Editing a minibinder against a bacterial DUF2000 domain-containing protein

The target is a bacterial DUF2000 domain-containing protein: MNYTDNDKKFVAVLNRRHQLSRIFNAVCHATAGLSAKIGSDAAHYLDYGNDADSFVASISRYPFIILEAKSSSQLAALQKSAVAARISSNLFVSAMIGRSAEEQIAQTKAATDDALDYVVVVLFGDAKSLNPLTKKFSLYKGPAFAEVQ

The starting binder is: SDLDDLTDEEYDAIEELADLVFGLAKVVIDNGFNKKGKKRAAKIVKKAKSKLSDDQFDAFMDKAEQNVGEQTQGANYRDLKALFKFMRRLAAQ

All structures and effects on binding here are computed predictions, not measurements.

Trial 1 changes binder Lys26 to Glu and Asn67 to Gln. Lys26, in helix 1, lies against target Leu67 and Ser138 and hydrogen-bonds to the Thr134 backbone; Asn67, in helix 3, grazes target Tyr140 and Phe145. Can you tell whether these edits damage the interface?

Prediction: Yes, binding likely suffers badly, and the starting design remains the reference, the best so far. No reliable bound arrangement emerges. Glu reverses the charge and cannot donate lysine's hydrogen bond, though either edit could be responsible.

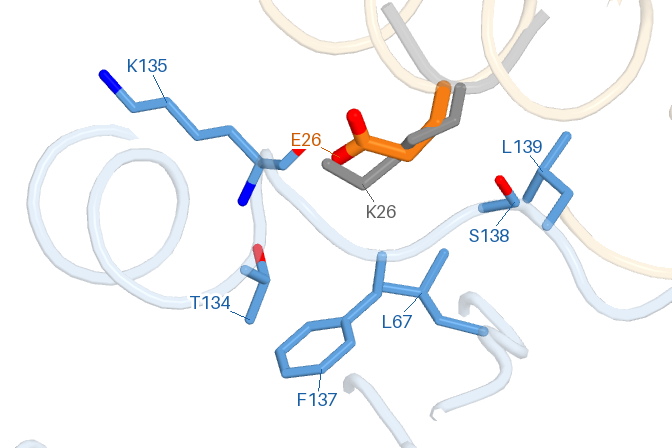
Lys26 to Glu near target Leu67, Thr134 and Ser138, with the old side chain gray, the new one orange and target residues blue. Each close-up shows one of several predicted models, with close polar atoms joined by dashes; the description keeps to bonds found in a majority of the models.

Trial 2 changes Leu3 to Gln and Lys26 to Gln. Leu3, in a binder loop, only brushes target Ala146, while Lys26 bonds to the backbone of target Thr134. Would you expect these edits to loosen the binder's hold?

Prediction: Yes, the modelled hold loosens greatly, and the reference stands. The binder finds no convincing placement. Gln is neutral, so losing lysine may be costly even without charge reversal.

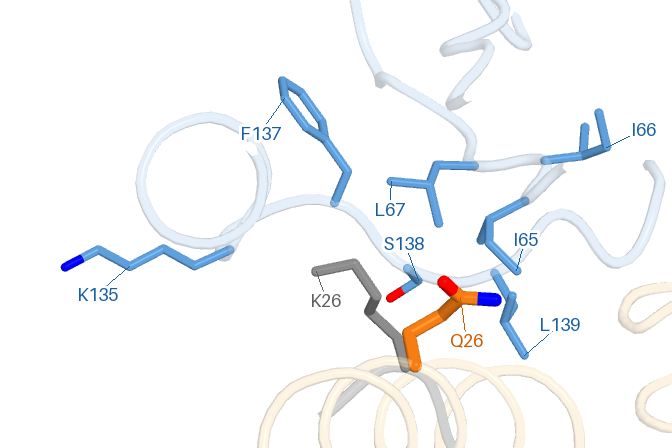
Lys26 to Gln, overlaid on the reference pose, near target Leu67 and Ser138.

Trial 3 changes Asp4 to Ser and Ala18 to Gly. Binder loop residue Asp4 has no lasting target contact; Ala18, in helix 1, rests against target Lys141 and Phe145. What's the likely effect?

Prediction: Likely a gain in binding, and both edits enter the reference. Ser4 grazes target Val148, while Gly18 only skims Lys141 and Phe145. These light contacts do not explain the gain.

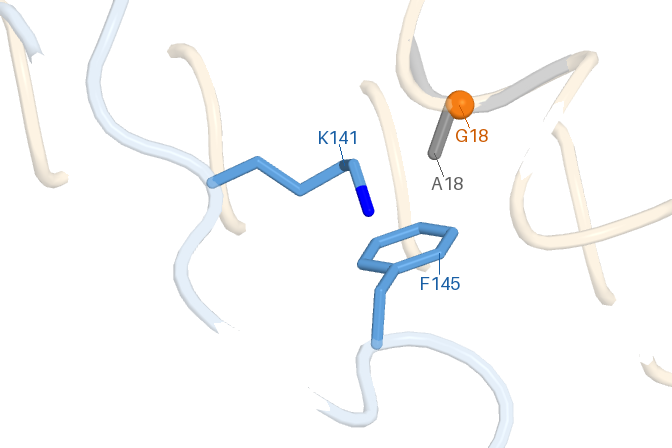
Ala18 to Gly beside target Lys141 and Phe145.

Trial 4 changes Asp19 to Asn and Asp79 to Asn. Asp19, in helix 1, forms a salt bridge with target Lys141; Asp79, in helix 4, has no steady target partner. Can you tell whether the interface suffers?

Prediction: Yes, binding likely weakens, so neither edit is kept. Asn19 still touches and hydrogen-bonds to target Lys141, and Asn79 remains unengaged. The lost charge pairing is the probable cost.

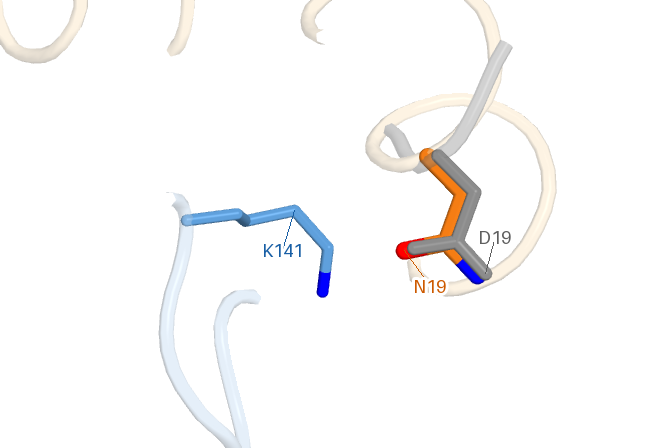
Asp19 to Asn beside target Lys141.

Trial 5 changes Ile14 to Glu and Lys26 to Arg, both in helix 1. Ile14 lies against target Phe145 and Ala146, and Lys26 against target Leu67 and Ser138. Would you expect the hold to loosen?

Prediction: Yes, it is expected to loosen sharply, leaving the reference unchanged. No dependable complex is predicted. A carboxylate probably suits that nonpolar patch poorly, and the bulkier Arg may also contribute.

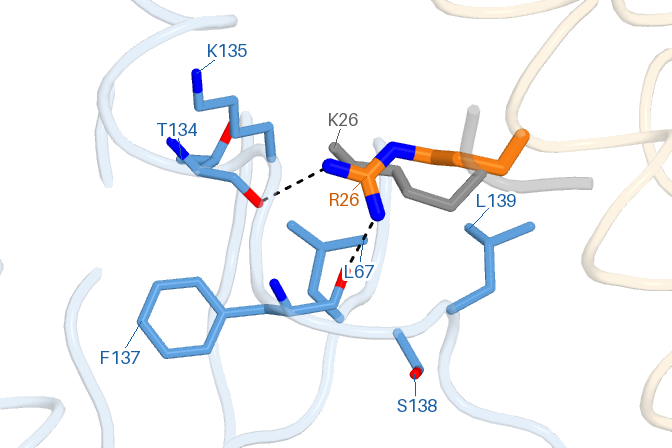
Lys26 to Arg near target Leu67, Thr134 and Ser138.

Trial 6 changes Phe22 to Glu and Ile29 to Val, both in helix 1. Phe22 nestles among target Leu139, Tyr140, Lys141 and Phe145, and Ile29 also meets Leu139. What's the likely effect?

Prediction: Likely a large loss in binding, and both edits are dropped. The binder's placement becomes uncertain. Replacing a central aromatic ring with a charge plausibly disrupts hydrophobic packing, though the shorter Val may matter too.

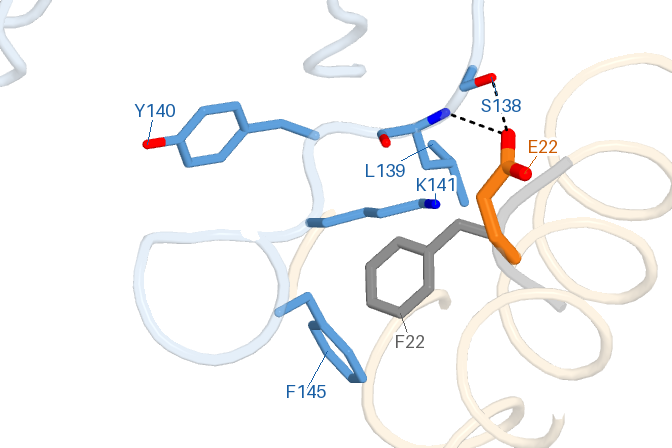
Phe22 to Glu among target Leu139, Tyr140, Lys141 and Phe145.

Trial 7 changes Lys26 to Arg and Gln73 to Glu. Both original residues hydrogen-bond to the target backbone, Lys26 at Thr134 and loop residue Gln73 at Phe64. Can you tell whether this damages the interface?

Prediction: Yes, binding likely suffers greatly, and the reference stays. Arg26 keeps lysine's partners but sits near the positive target Lys9, while Glu73 disengages. Binder Asp19 gains a salt bridge to target Arg16, but binder Asp30 and Ala75 lose their packing against Asn131 and Pro63, respectively. Repulsion and lost contacts may both contribute.

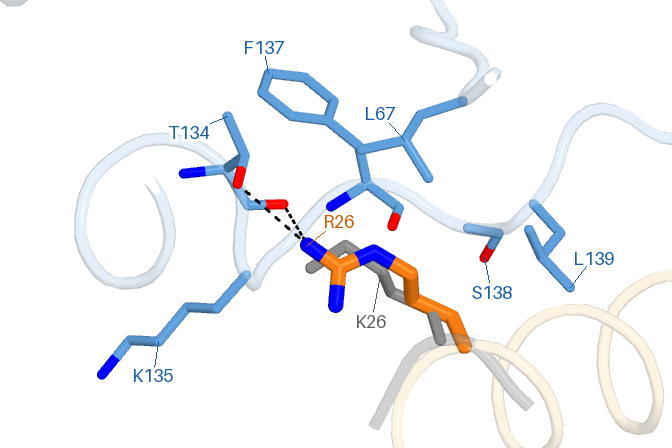
Lys26 to Arg beside target Leu67, Thr134 and Ser138.

Trial 8 changes Ile29 to Leu and Phe60 to Leu. Ile29 touches target Leu139, and Phe60, in helix 3, meets target Phe145. Would you expect a looser hold?

Prediction: No, the predicted hold is about the same, and the reference is retained. Leu29 now rests on target Ile65, and Leu60 still reaches Phe145. Both positions seem to tolerate another sizeable hydrophobic side chain.

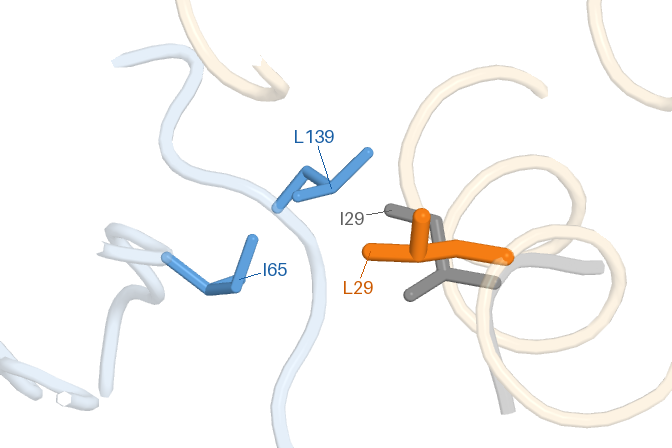
Ile29 to Leu near target Ile65 and Leu139.

Trial 9 changes Ala25 to Leu and Asn67 to Ala. Ala25, in helix 1, just reaches target Leu139, while binder Asn67 now leans on target Phe145. What's the likely effect?

Prediction: Likely a large loss in binding, so neither edit survives. Leu25 packs against target Leu139, and Ala67 loses contact. Binder Phe22 gains a backbone hydrogen bond with Leu139 and binder Ala64 meets Phe145, but binder Glu15 loses its packing with Phe145 and Ala146 and its bond to the latter. Added bulk may shift helix 1, although the edits cannot be separated.

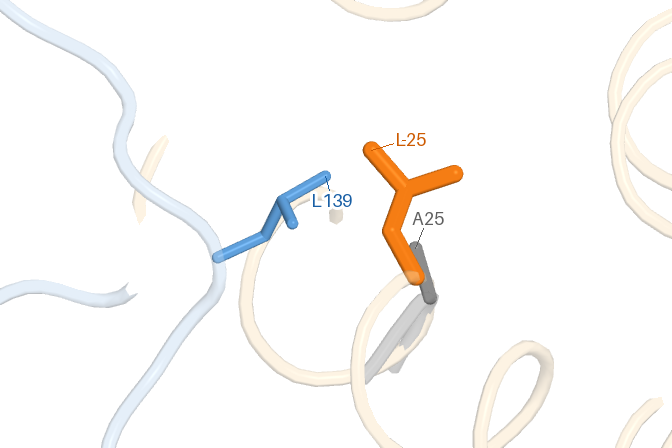
Ala25 to Leu beside target Leu139.

Trial 10 changes Glu15 to Gln and Lys26 to Arg. Glu15, in helix 1, pairs with target Lys141, lies along Ala144 to Ala146 and bonds to the Phe145 and Ala146 backbone; Lys26 bonds to target Thr134. Can you tell whether these edits harm the interface?

Prediction: Yes, binding likely suffers severely, and the reference stands. No trustworthy bound structure appears. Gln cannot form the salt bridge, which may compound any cost of Arg26.

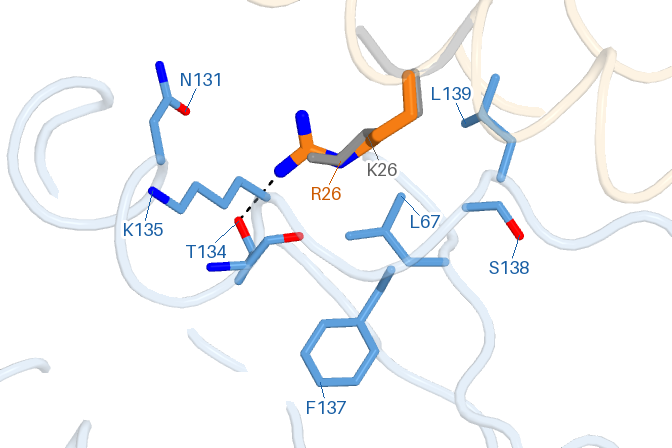
Lys26 to Arg near target Leu67, Asn131 and Thr134.

Trial 11 changes Gly23 to Tyr and Thr72 to Val. Gly23, in helix 1, brushes target Ser138, and binder loop residue Thr72 sits against target Leu139. Would you expect the hold to loosen?

Prediction: No, it is predicted to tighten, and both edits join the reference. Tyr23 hydrogen-bonds to the backbone of target Lys135 and covers Lys136, Phe137 and Ser138. Val72 touches target Ile65 as well as Leu139. The ring's reach, valine's better match to nonpolar neighbours, or both could explain the gain.

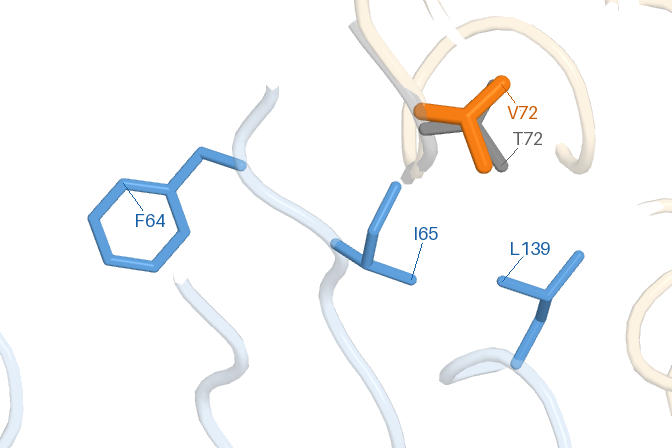
Thr72 to Val near target Phe64, Ile65 and Leu139.

Trial 12 changes Lys26 to Arg and Lys63 to Leu. Lys26 contacts target Leu67, Thr134 and Ser138; Lys63, in helix 3, lies on target Phe145 and bonds to the Phe145 and Glu147 backbone. What's the likely effect?

Prediction: Likely a large loss in binding, and the reference is unchanged. Arg26 adds bonds to the backbone of target Lys135 and Phe137. Leu63 still touches Phe145 but loses both hydrogen bonds, and binder Tyr11, Ile14 and Glu15 each lose a contact. The weakened grip on the target's tail may outweigh the new bonds.

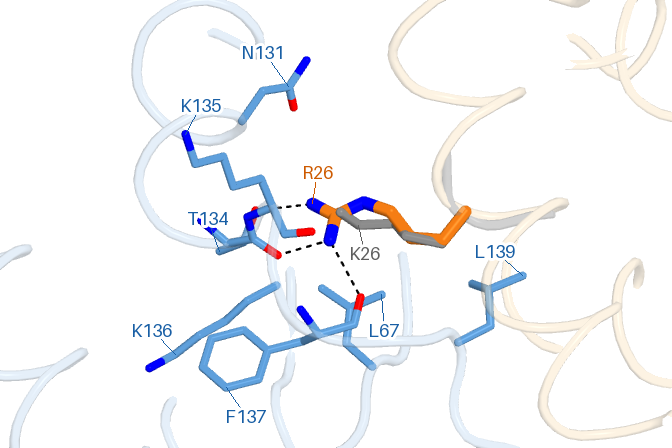
Lys26 to Arg among target Thr134, Lys135 and Phe137.

Trial 13 changes Ala13 to Thr in helix 1 and Asn76 to His in helix 4. Neither original binder residue steadily touches the target. Can you tell whether this damages the interface?

Prediction: No, it likely benefits binding, and both edits are carried forward. His76 rests against target Pro63, while Thr13 stays unengaged. Binder Phe22 and Asp30 gain backbone hydrogen bonds with target Leu139 and Asn131, and Lys26 settles against Thr134, though binder Asp19, Asn67 and Gln71 each lose a contact. Ring packing against proline is a plausible contributor, but is not tested alone.

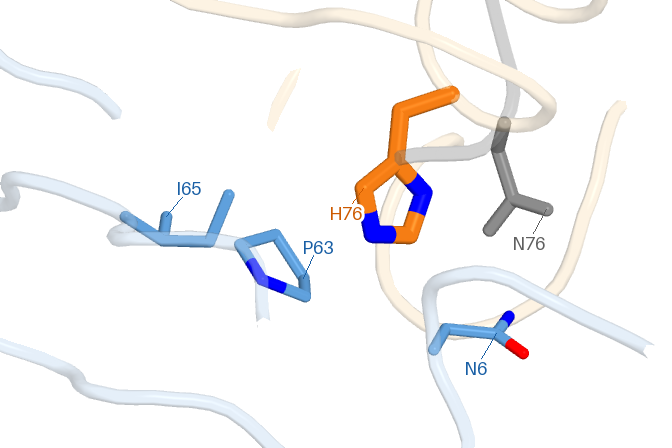
Asn76 to His near target Asn6, Pro63 and Ile65.

Trial 14 changes Lys26 to Arg and His76 to Asp. Lys26 lies against target Leu67, Thr134 and Ser138, and His76 against target Pro63. Would you expect a looser hold?

Prediction: Yes, the computed hold is far looser, and both edits are discarded. Arg26 bonds to target Thr134 and Phe137, while Asp76 leaves Pro63 and merely grazes target Tyr3. The contacts lost in trial 13 return, but the hydrogen bonds gained there vanish, as does binder Gln71's bond to target Tyr140. Either edit may unsettle the fit.

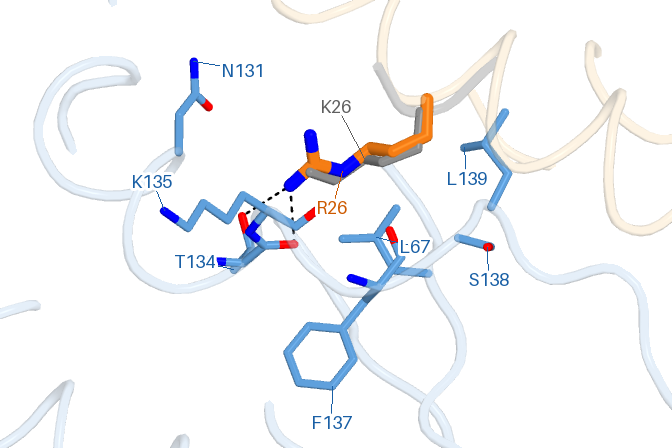
Lys26 to Arg near target Leu67, Thr134 and Phe137.

Trial 15 changes Ile14 to Thr and Phe60 to Thr. Both original binder residues press against target Phe145, and Ile14 also meets Ala146. What's the likely effect?

Prediction: Likely a large loss in binding, so the reference stays. Both threonines only skim these partners. Binder Ala64 reaches Phe145, but binder Phe22 loses its backbone bond to Leu139. Small polar side chains probably cover the target's ring poorly.

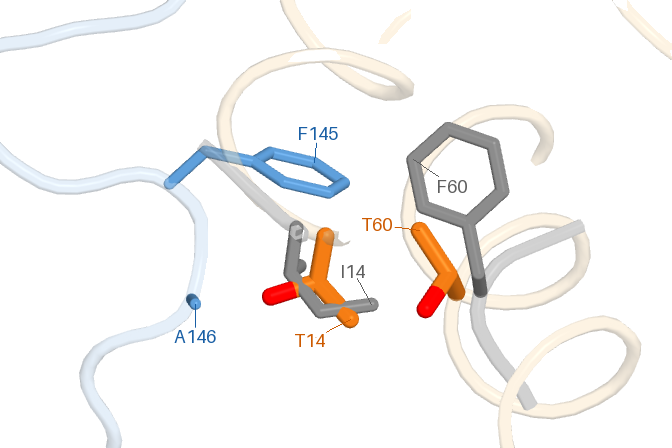
Ile14 to Thr and Phe60 to Thr beside target Phe145 and Ala146.

The best design overall comes from trial 13 and is predicted to bind far better than the start. It carries Asp4 to Ser, Ala13 to Thr, Ala18 to Gly, Gly23 to Tyr, Thr72 to Val and Asn76 to His.

Its sequence is: SDLSDLTDEEYDTIEELGDLVFYLAKVVIDNGFNKKGKKRAAKIVKKAKSKLSDDQFDAFMDKAEQNVGEQVQGAHYRDLKALFKFMRRLAAQ

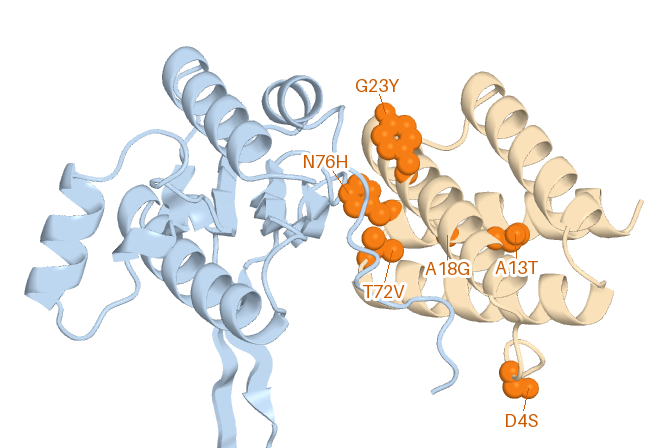
The final complex, with the target pale blue, the binder pale orange and side chains that differ from the start as orange spheres.

The predictions favor a binder that surrounds target Leu139 and Phe145 with hydrophobic side chains: Ile14, Phe22, Ile29, Phe60 and Val68, with Leu tolerated at 29 and 60. Around these, they favor acidic Glu15 and Asp19 facing target Lys141, and Lys26 and Lys63 donating hydrogen bonds to the target backbone. Binder Asp30 also pairs with target Lys9. Favored additions, each tested only within a pair, include Tyr23 along target Phe137 and Ser138, nonpolar Val72, and His76 against target Pro63.

The predictions argue against putting polar side chains at binder positions 14, 22 and 60, neutralizing Glu15 or Asp19, and perhaps adding bulk at 25. Most consistently, they favor keeping Lys26. Although it is never edited alone, every variant with Glu, Gln or Arg there is predicted to bind far worse, suggesting that the site needs both lysine's positive charge and its slender shape.